Designing a minibinder for a Saccharomycetales HPt domain

One histidine marks out this site, the residue that HPt domains use to relay a phosphoryl group. Our target is an HPt domain-containing protein from Saccharomycetales, and the sequence may cover just one domain of it.

Here is the target: MSTDTKQETLENSELINWVIFSELLLMDEDEEGFAQSLITTFVEQALGIFKEMDELLSKSSEKNDANLTKLSNLGHYLKGSAAALGLHKIQEECERIQNYGAKISDGFEQSEAAKNVQDWFDCCANALTEAKKYFKESGNLLSDYFDEDFFATSDEPDAEKDTEEPEEAKPEAQS

And here is our starting minibinder, 63 residues long: RRRRRRRRRRRRRRLRQAIRAFFDDMSLYRREDDDGGAEDLEEAVAEVQAALRATRRAMRRSR

Computed backbone of the complex, before any changes:
Amino acid sequence: MSTDTKQETLENSELINWVIFSELLLMDEDEEGFAQSLITTFVEQALGIFKEMDELLSKSSEKNDANLTKLSNLGHYLKGSAAALGLHKIQEECERIQNYGAKISDGFEQSEAAKNVQDWFDCCANALTEAKKYFKESGNLLSDYFDEDFFATSDEPDAEKDTEEPEEAKPEAQS
Amino acid sequence: RRRRRRRRRRRRRRLRQAIRAFFDDMSLYRREDDDGGAEDLEEAVAEVQAALRATRRAMRRSR
């Protein structure tokens, strides 16, 4: 795939805010691999945060206000990291997690119906599933663009999640 | 002309270092007992994005 075609694919993707991402690519002119190194760091951080969220959402974790706030803070952090790279779909789902962890509804039917703490955990779980889906799609898109497998040293998260358990069946999503 | 090029390179180097530090120091923005941590994160993200946009404009004018 030619460089122009790869760029058009990225520009036209709804996964990437091209205005922000293209500015990171300009940094590569003086330091080859700068954008790729940031993506690598983001992937590692996101996988770690997803694991923490999975633990808070697991059946063995107590579903209380303190743990819901922890989910909110994790969502806020990952939202910031995704925003800095222009990964706006991941950013949007992380914002949903942030808001649901703070018991803030957002017009989606599930959150408008939320009444108790468990309901908010369920909202977070569904948004986390979407965040993992966009994370996988965005990482694959970027891997194709750079001709580099950003997931080579770590597992990609499954989009279908949350039921893994007894032993934290997968401390990381996959191998 | 040499001065302008040197200032631009130093500015880009500082910007790259700041962006790198933002990603490398996750714990700074995850302080659990301080509402200021969340506000600091939002401000840091906005500063990084604004700096990236300003750098793009400067580079386009020089090319």

That histidine is target H76, on a mostly helical surface. Every structure here is computed, and every verdict on binding comes from a predicted interface rather than a measurement. Each candidate is built on the best design so far, the baseline, and compared with it. The starting design has no reliable placement on the target.

1. We begin with A38S+L52F, both in the binder's second helix, where we cannot assign the old residues any contacts. A38S+L52F: no change in predicted binding. The placement remains uncertain, and we keep the starting design.

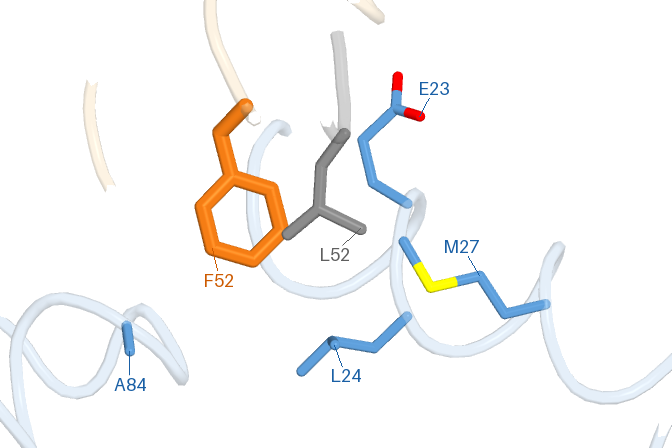
Binder change L52F, with the old side chain in gray, the new in orange, and target E23, L24, M27 and A84 in blue. Dashes in these pictures mark polar contacts in a single prediction; only those that persist from model to model count as bonds in the text.

2. Next comes M26Q, replacing a first-helix methionine with no established partners. With M26Q present, the binder's predicted hold stays about the same. The glutamine hydrogen-bonds to target S81 and the backbone of target Y77, but apparently that is not enough here. The baseline stands.

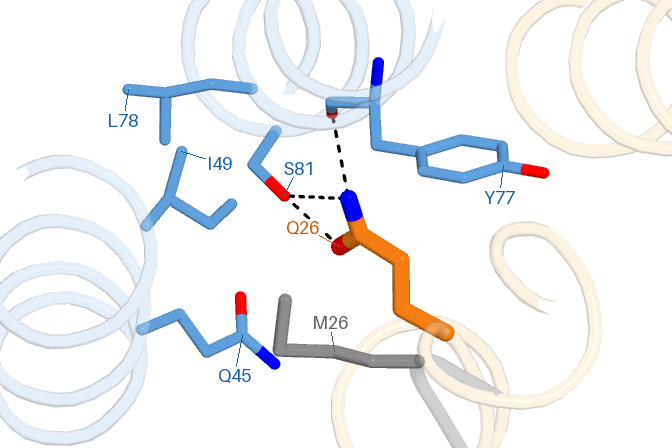
M26Q beside target Q45, I49, Y77, L78 and S81.

3. L52Y+M59L alters two second-helix residues, again without dependable contacts. Honestly, this mutant looks like a wash in the prediction. Binder Y52 rests against target I20, while binder L59 finds no lasting partner. Neither is kept.

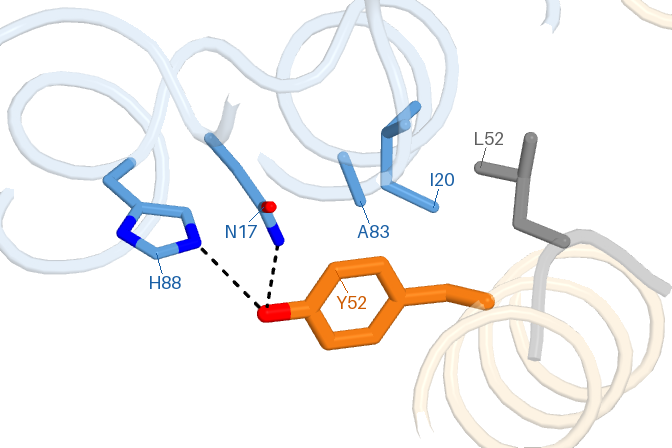
L52Y near target N17, I20, A83 and H88, with the old binder laid onto the new pose.

4. Now take S27E+R30W, in the first helix, where neither old residue has a settled partner. The prediction: a better binder, and our new baseline. The tryptophan lies against target Q45, G48, I49, E52, L74 and Y77, while the glutamate only grazes target Q45. Covering that patch with a broad ring plausibly anchors the binder, though the two changes are not tested apart.

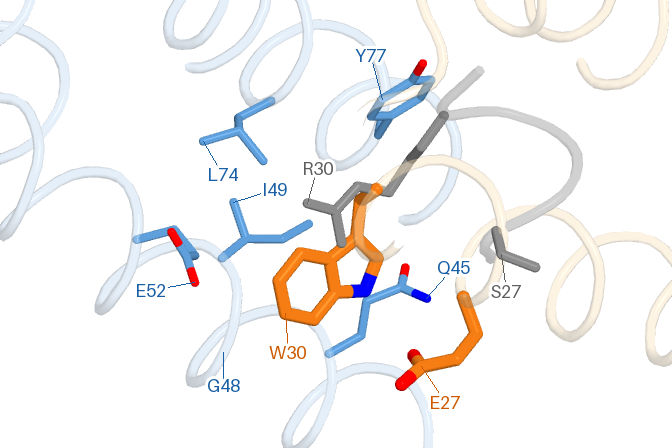
S27E+R30W with target Q45, G48, I49, E52, L74 and Y77.

5. L15T replaces a first-helix leucine that leans on target M27. Provided L15T is present, the hold is predicted to tighten, so we carry it forward. Threonine touches the same methionine, and binder A38, L52 and R56 gain contacts with target H76, M27 and L26, respectively. Perhaps the smaller side chain lets the second helix settle closer.

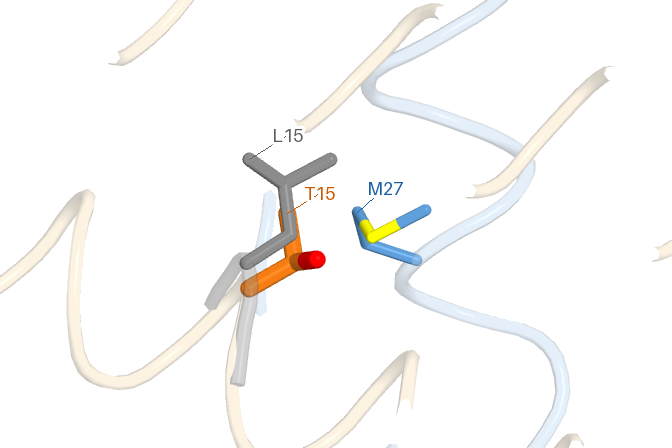
L15T beside target M27.

6. R12L+L41I involves both helices. Binder R12 touches target M27 and D30 and forms salt bridges with E29 and D30; binder L41 meets target H76, Y77 and G80. This mutant looks like a predicted improvement and becomes the baseline. The new leucine lies against target M27 and E29, and binder R8 takes over the bridge to E29. The isoleucine keeps target H76 and Y77, while binder A38 loses target H76. Leucine may suit the greasy methionine better, but we cannot divide the credit.

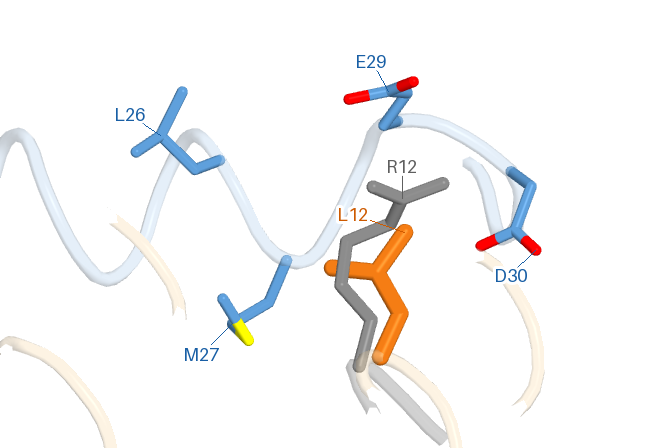
R12L with target L26, M27, E29 and D30.

7. Consider R16Y+E27K, in the first helix. Binder R16 touches target M27, E31 and F34, bridges to D30 and E31, and hydrogen-bonds to the M27 backbone; binder E27 hydrogen-bonds to target Q45. The computed result: a far worse binder, which we set aside. Tyrosine keeps the backbone bond but loses the bridges, and lysine trades target Q45 for T41 and a bridge to E44. Binder I19 gains target M27, but binder L12 and T55 lose their contacts. The bulky ring or the charge reversal may be shifting the fit.

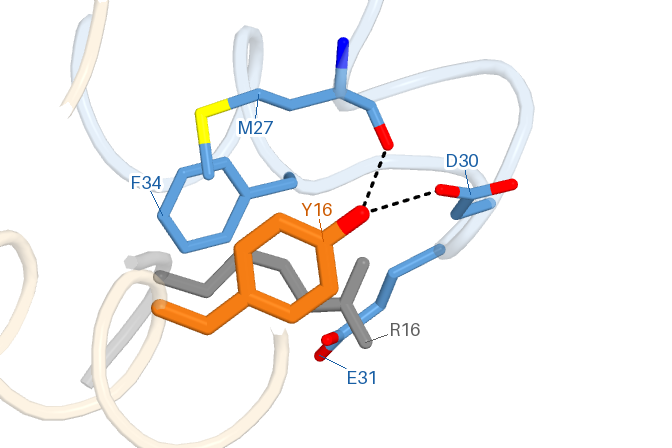
R16Y with target M27, D30, E31 and F34.

8. In M26Q+Q49H, the outgoing methionine touches target Y77, and the outgoing glutamine, in the second helix, hydrogen-bonds to the backbone of target A83. With both changes present, the modelled hold tightens, and we adopt them. Binder Q26 again bonds to target S81 and the Y77 backbone. Binder H49 keeps the A83 bond and adds target I20, while the backbone of binder A38 gains a bond to target Y77. Since M26Q alone makes no difference in candidate 2, the gain may come from the histidine, or from glutamine in an already seated binder.

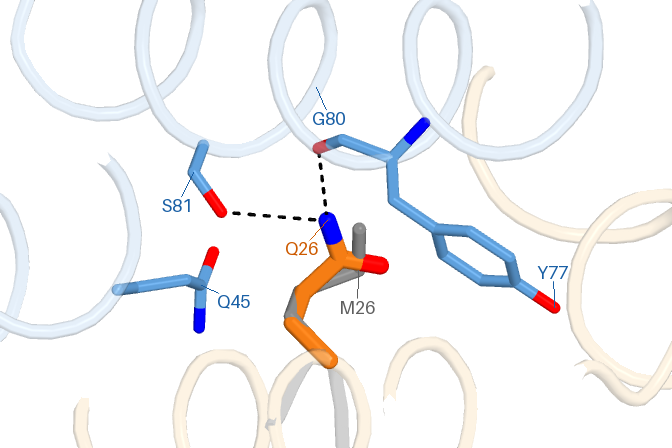
M26Q with target Q45, Y77, G80 and S81.

9. Y29F+R57E changes a first-helix tyrosine lying against target Y77 and a second-helix arginine with no steady partner. Honestly, the prediction looks like a wash, and the baseline stays. Phenylalanine keeps the contact, suggesting the hydroxyl is dispensable, and the glutamate stays unengaged.

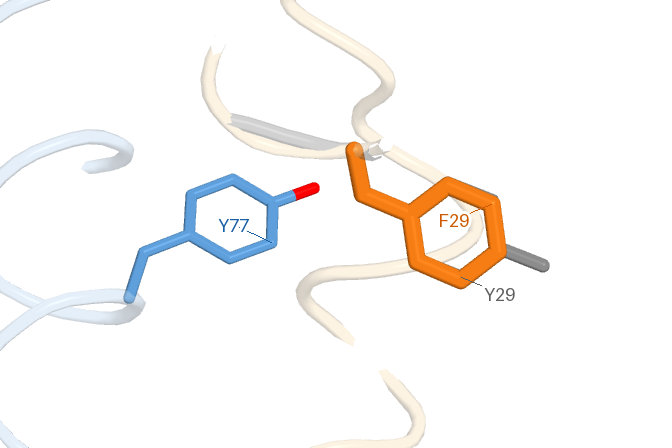
Y29F beside target Y77.

10. Now F23H+A38I. Binder F23, in the first helix, sits among target L38, T41, S81, A84 and L85; binder A38 touches target Y77 and bonds to it through its own backbone. F23H+A38I: a worse predicted binder, so we drop it. Histidine retains only target S81 and L85, and binder F22 and Q26 both lose S81. The isoleucine reaches target N73, H76 and Y77, without the bond. A smaller, polar ring probably suits this largely hydrophobic pocket poorly, though isoleucine may share the blame.

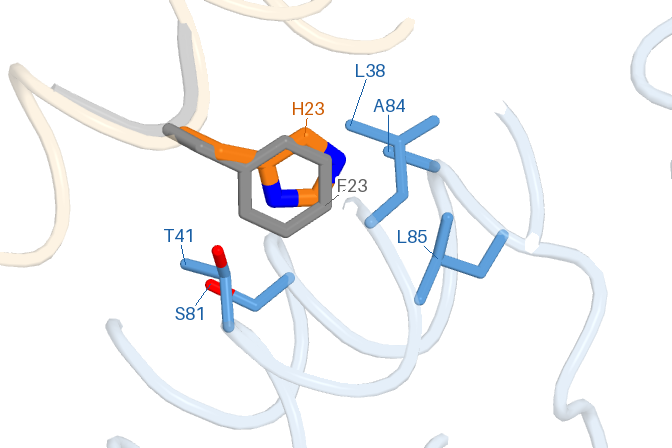
F23H among target L38, T41, S81, A84 and L85.

11. T55A+M59Y lies late in the second helix, where the threonine touches target M27 and the methionine touches target L26 and E29. With this pair present, the grip is expected to hold steady, and the baseline is unchanged. Both replacements keep the same partners, so these positions seem tolerant.

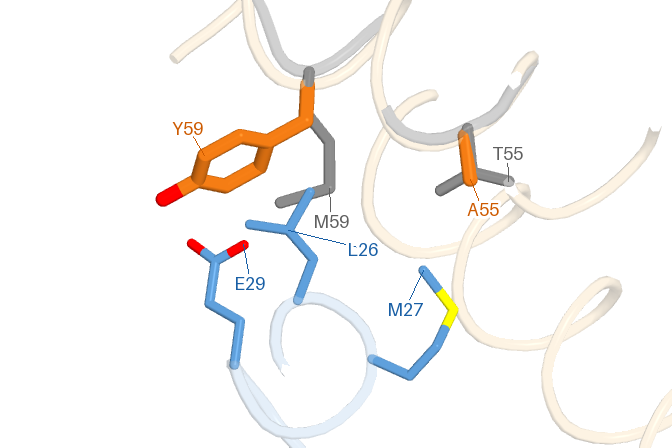
T55A+M59Y with target L26, M27 and E29.

12. Y29F+D35E revisits the ring against target Y77, along with a second-helix aspartate that hydrogen-bonds to target N73. As modelled, this mutant looks like a draw, and we leave it. The ring contact survives, while glutamate merely brushes N73, suggesting that bond contributes little.

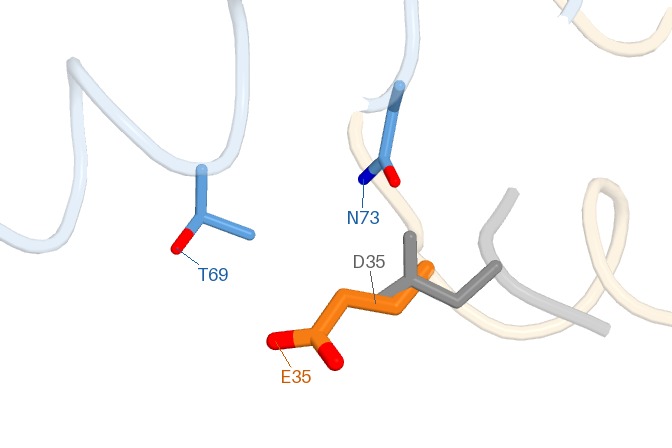
D35E near target T69 and N73.

13. Take D34T+R53M. Binder D34, in the connecting loop, bonds through its backbone to target Y77; binder R53, in the second helix, grazes target E23. The prediction: a worse binder, not carried forward. Threonine loses the bond and just skims target N73. Methionine settles against target E23, but binder R56 loses target L26. The cost could lie in a reshaped loop, or in removing positive charge near an acidic patch.

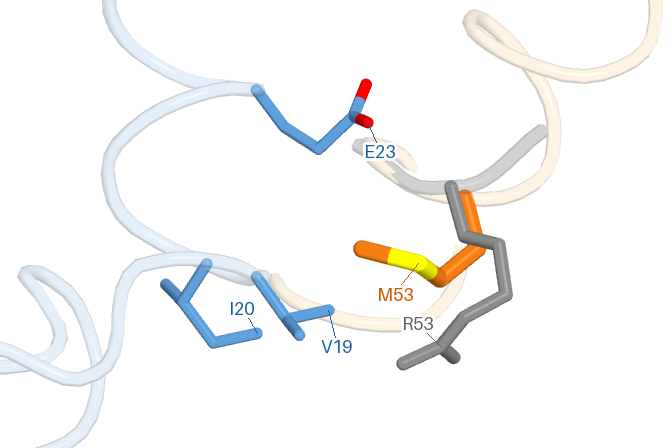
R53M near target V19, I20 and E23.

14. Y29G+E42Q removes the ring against target Y77 and alters a second-helix glutamate that touches and hydrogen-bonds to target H76 and bridges to K79. With these changes present, the computed hold is about the same, so the baseline remains. Glycine scarcely reaches Y77, glutamine has no stable partner, and binder A38 loses target Y77. The contacts do not explain why so much loss is tolerated.

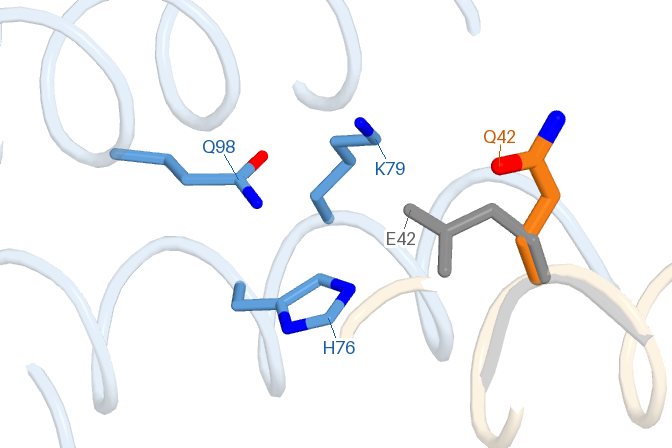
E42Q with target H76, K79 and Q98.

15. R9A+T15K changes a first-helix arginine that brushes target D30 and the threonine against target M27. Honestly, this mutant looks like a predicted step backward, and we discard it. Alanine makes no lasting contact, and lysine hardly meets M27. A long, charged side chain may fit badly where threonine outperforms leucine, although losing the arginine could also matter.

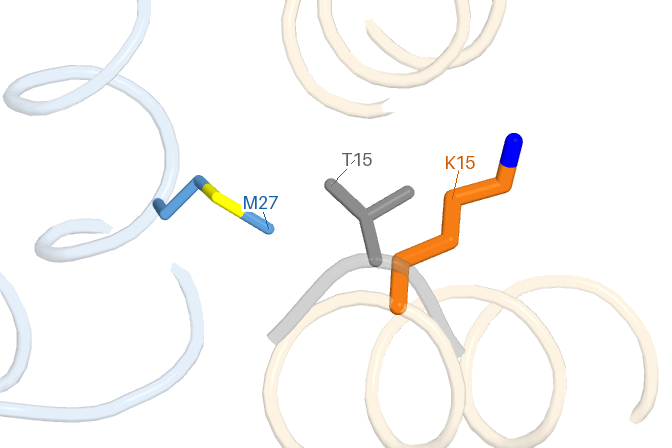
T15K beside target M27.

16. F23S+R56K replaces the phenylalanine among target L38, T41, S81, A84 and L85, plus a second-helix arginine against target E23 and L26. F23S+R56K: a far worse binder by prediction, and the baseline stands. The candidate cannot be placed reliably, so we have no new contacts to read. An emptied pocket is the likely cause, consistent with candidate 10, though neither isolates binder position 23.

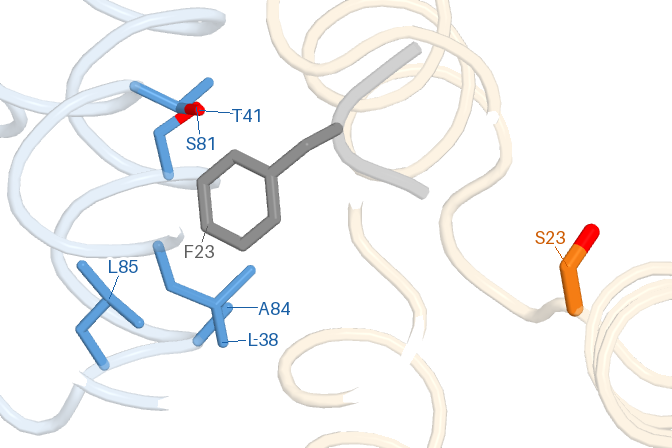
F23S with target L38, T41, S81, A84 and L85, the variant laid onto the earlier design's pose.

17. R1S changes the binder's first residue, in a loop with no steady target contact. Provided R1S is the only change, the predicted hold stays level, and we keep the baseline. Serine finds no partner either, presumably because this tip lies away from the interface.

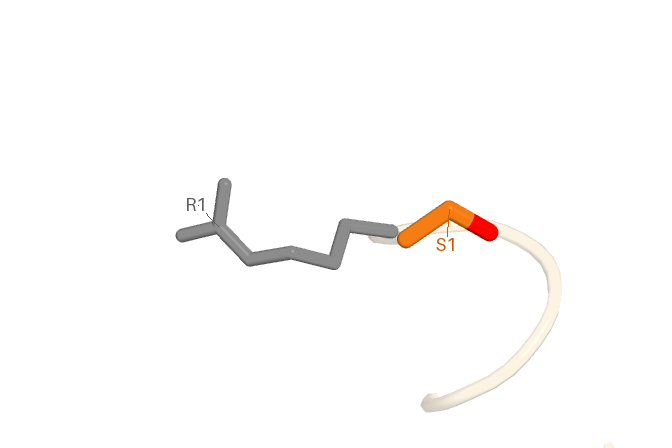
R1S, with no target residue close enough to draw.

18. In L12V+R16K, the first-helix leucine touches target M27 and E29. The arginine touches target M27, E31 and F34, bonds to the M27 backbone and bridges to D30 and E31. This mutant looks like a wash in the model and is not adopted. Valine keeps only M27; lysine keeps M27, F34 and the backbone bond, but no bridges. Binder R8 also loses target E29, and binder F22 loses target S81. So lost salt bridges alone probably do not explain candidate 7.

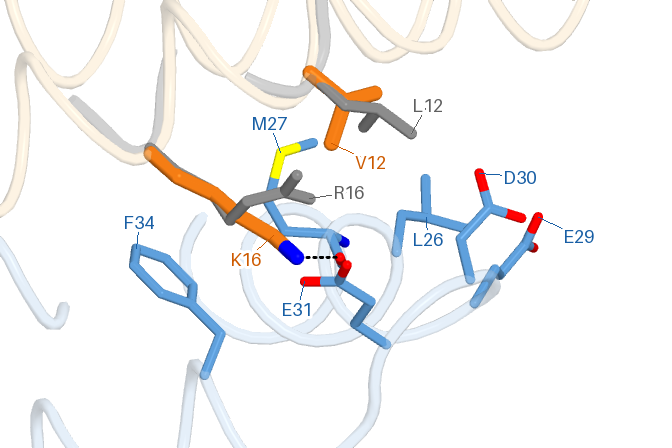
L12V+R16K with target L26, M27, E29, D30, E31 and F34.

The best design overall is candidate 8, carrying R12L+L15T+M26Q+S27E+R30W+L41I+Q49H. It is predicted to bind far better than the start, with a confidently modelled interface.

Here is its sequence: RRRRRRRRRRRLRRTRQAIRAFFDDQELYWREDDDGGAEDIEEAVAEVHAALRATRRAMRRSR

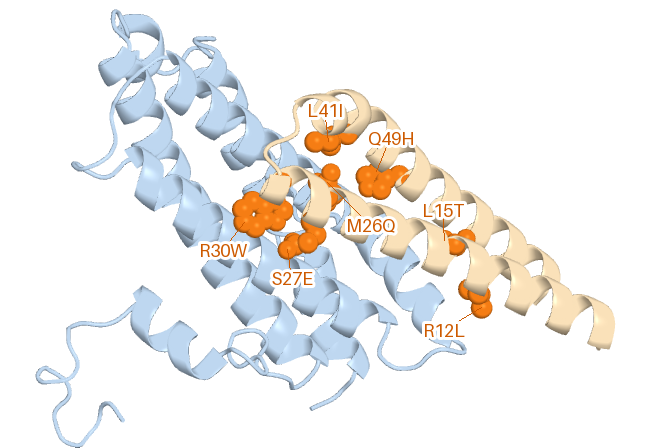
The whole final complex, with the target pale blue, the binder pale orange, and side chains that differ from the start as orange spheres.

So what does this target want? The predictions favor aromatic anchors on the binder's first helix: phenylalanine at 23, among target L38, A84 and L85, and tryptophan at 30, against target I49, L74 and Y77. Between them, they favor hydrogen-bonding side chains, with binder Q26 reaching target S81 and binder E27 reaching target Q45.

Around target M27, the favored binder offers an aliphatic residue at 12, a small threonine at 15, and arginine or lysine at 16. Its second helix puts isoleucine at 41 against target H76 and Y77, and histidine at 49 against target I20 and A83. Only L15T shows its predicted benefit alone; the other gains come in pairs.

Binder positions 1, 29, 35, 42, 55, 57 and 59 tolerate the changes tried. The predictions argue against a small or polar residue at 23, and against the pairs R16Y+E27K, R9A+T15K and D34T+R53M. Overall, they seem to favor well-filled hydrophobic patches over any particular salt bridge.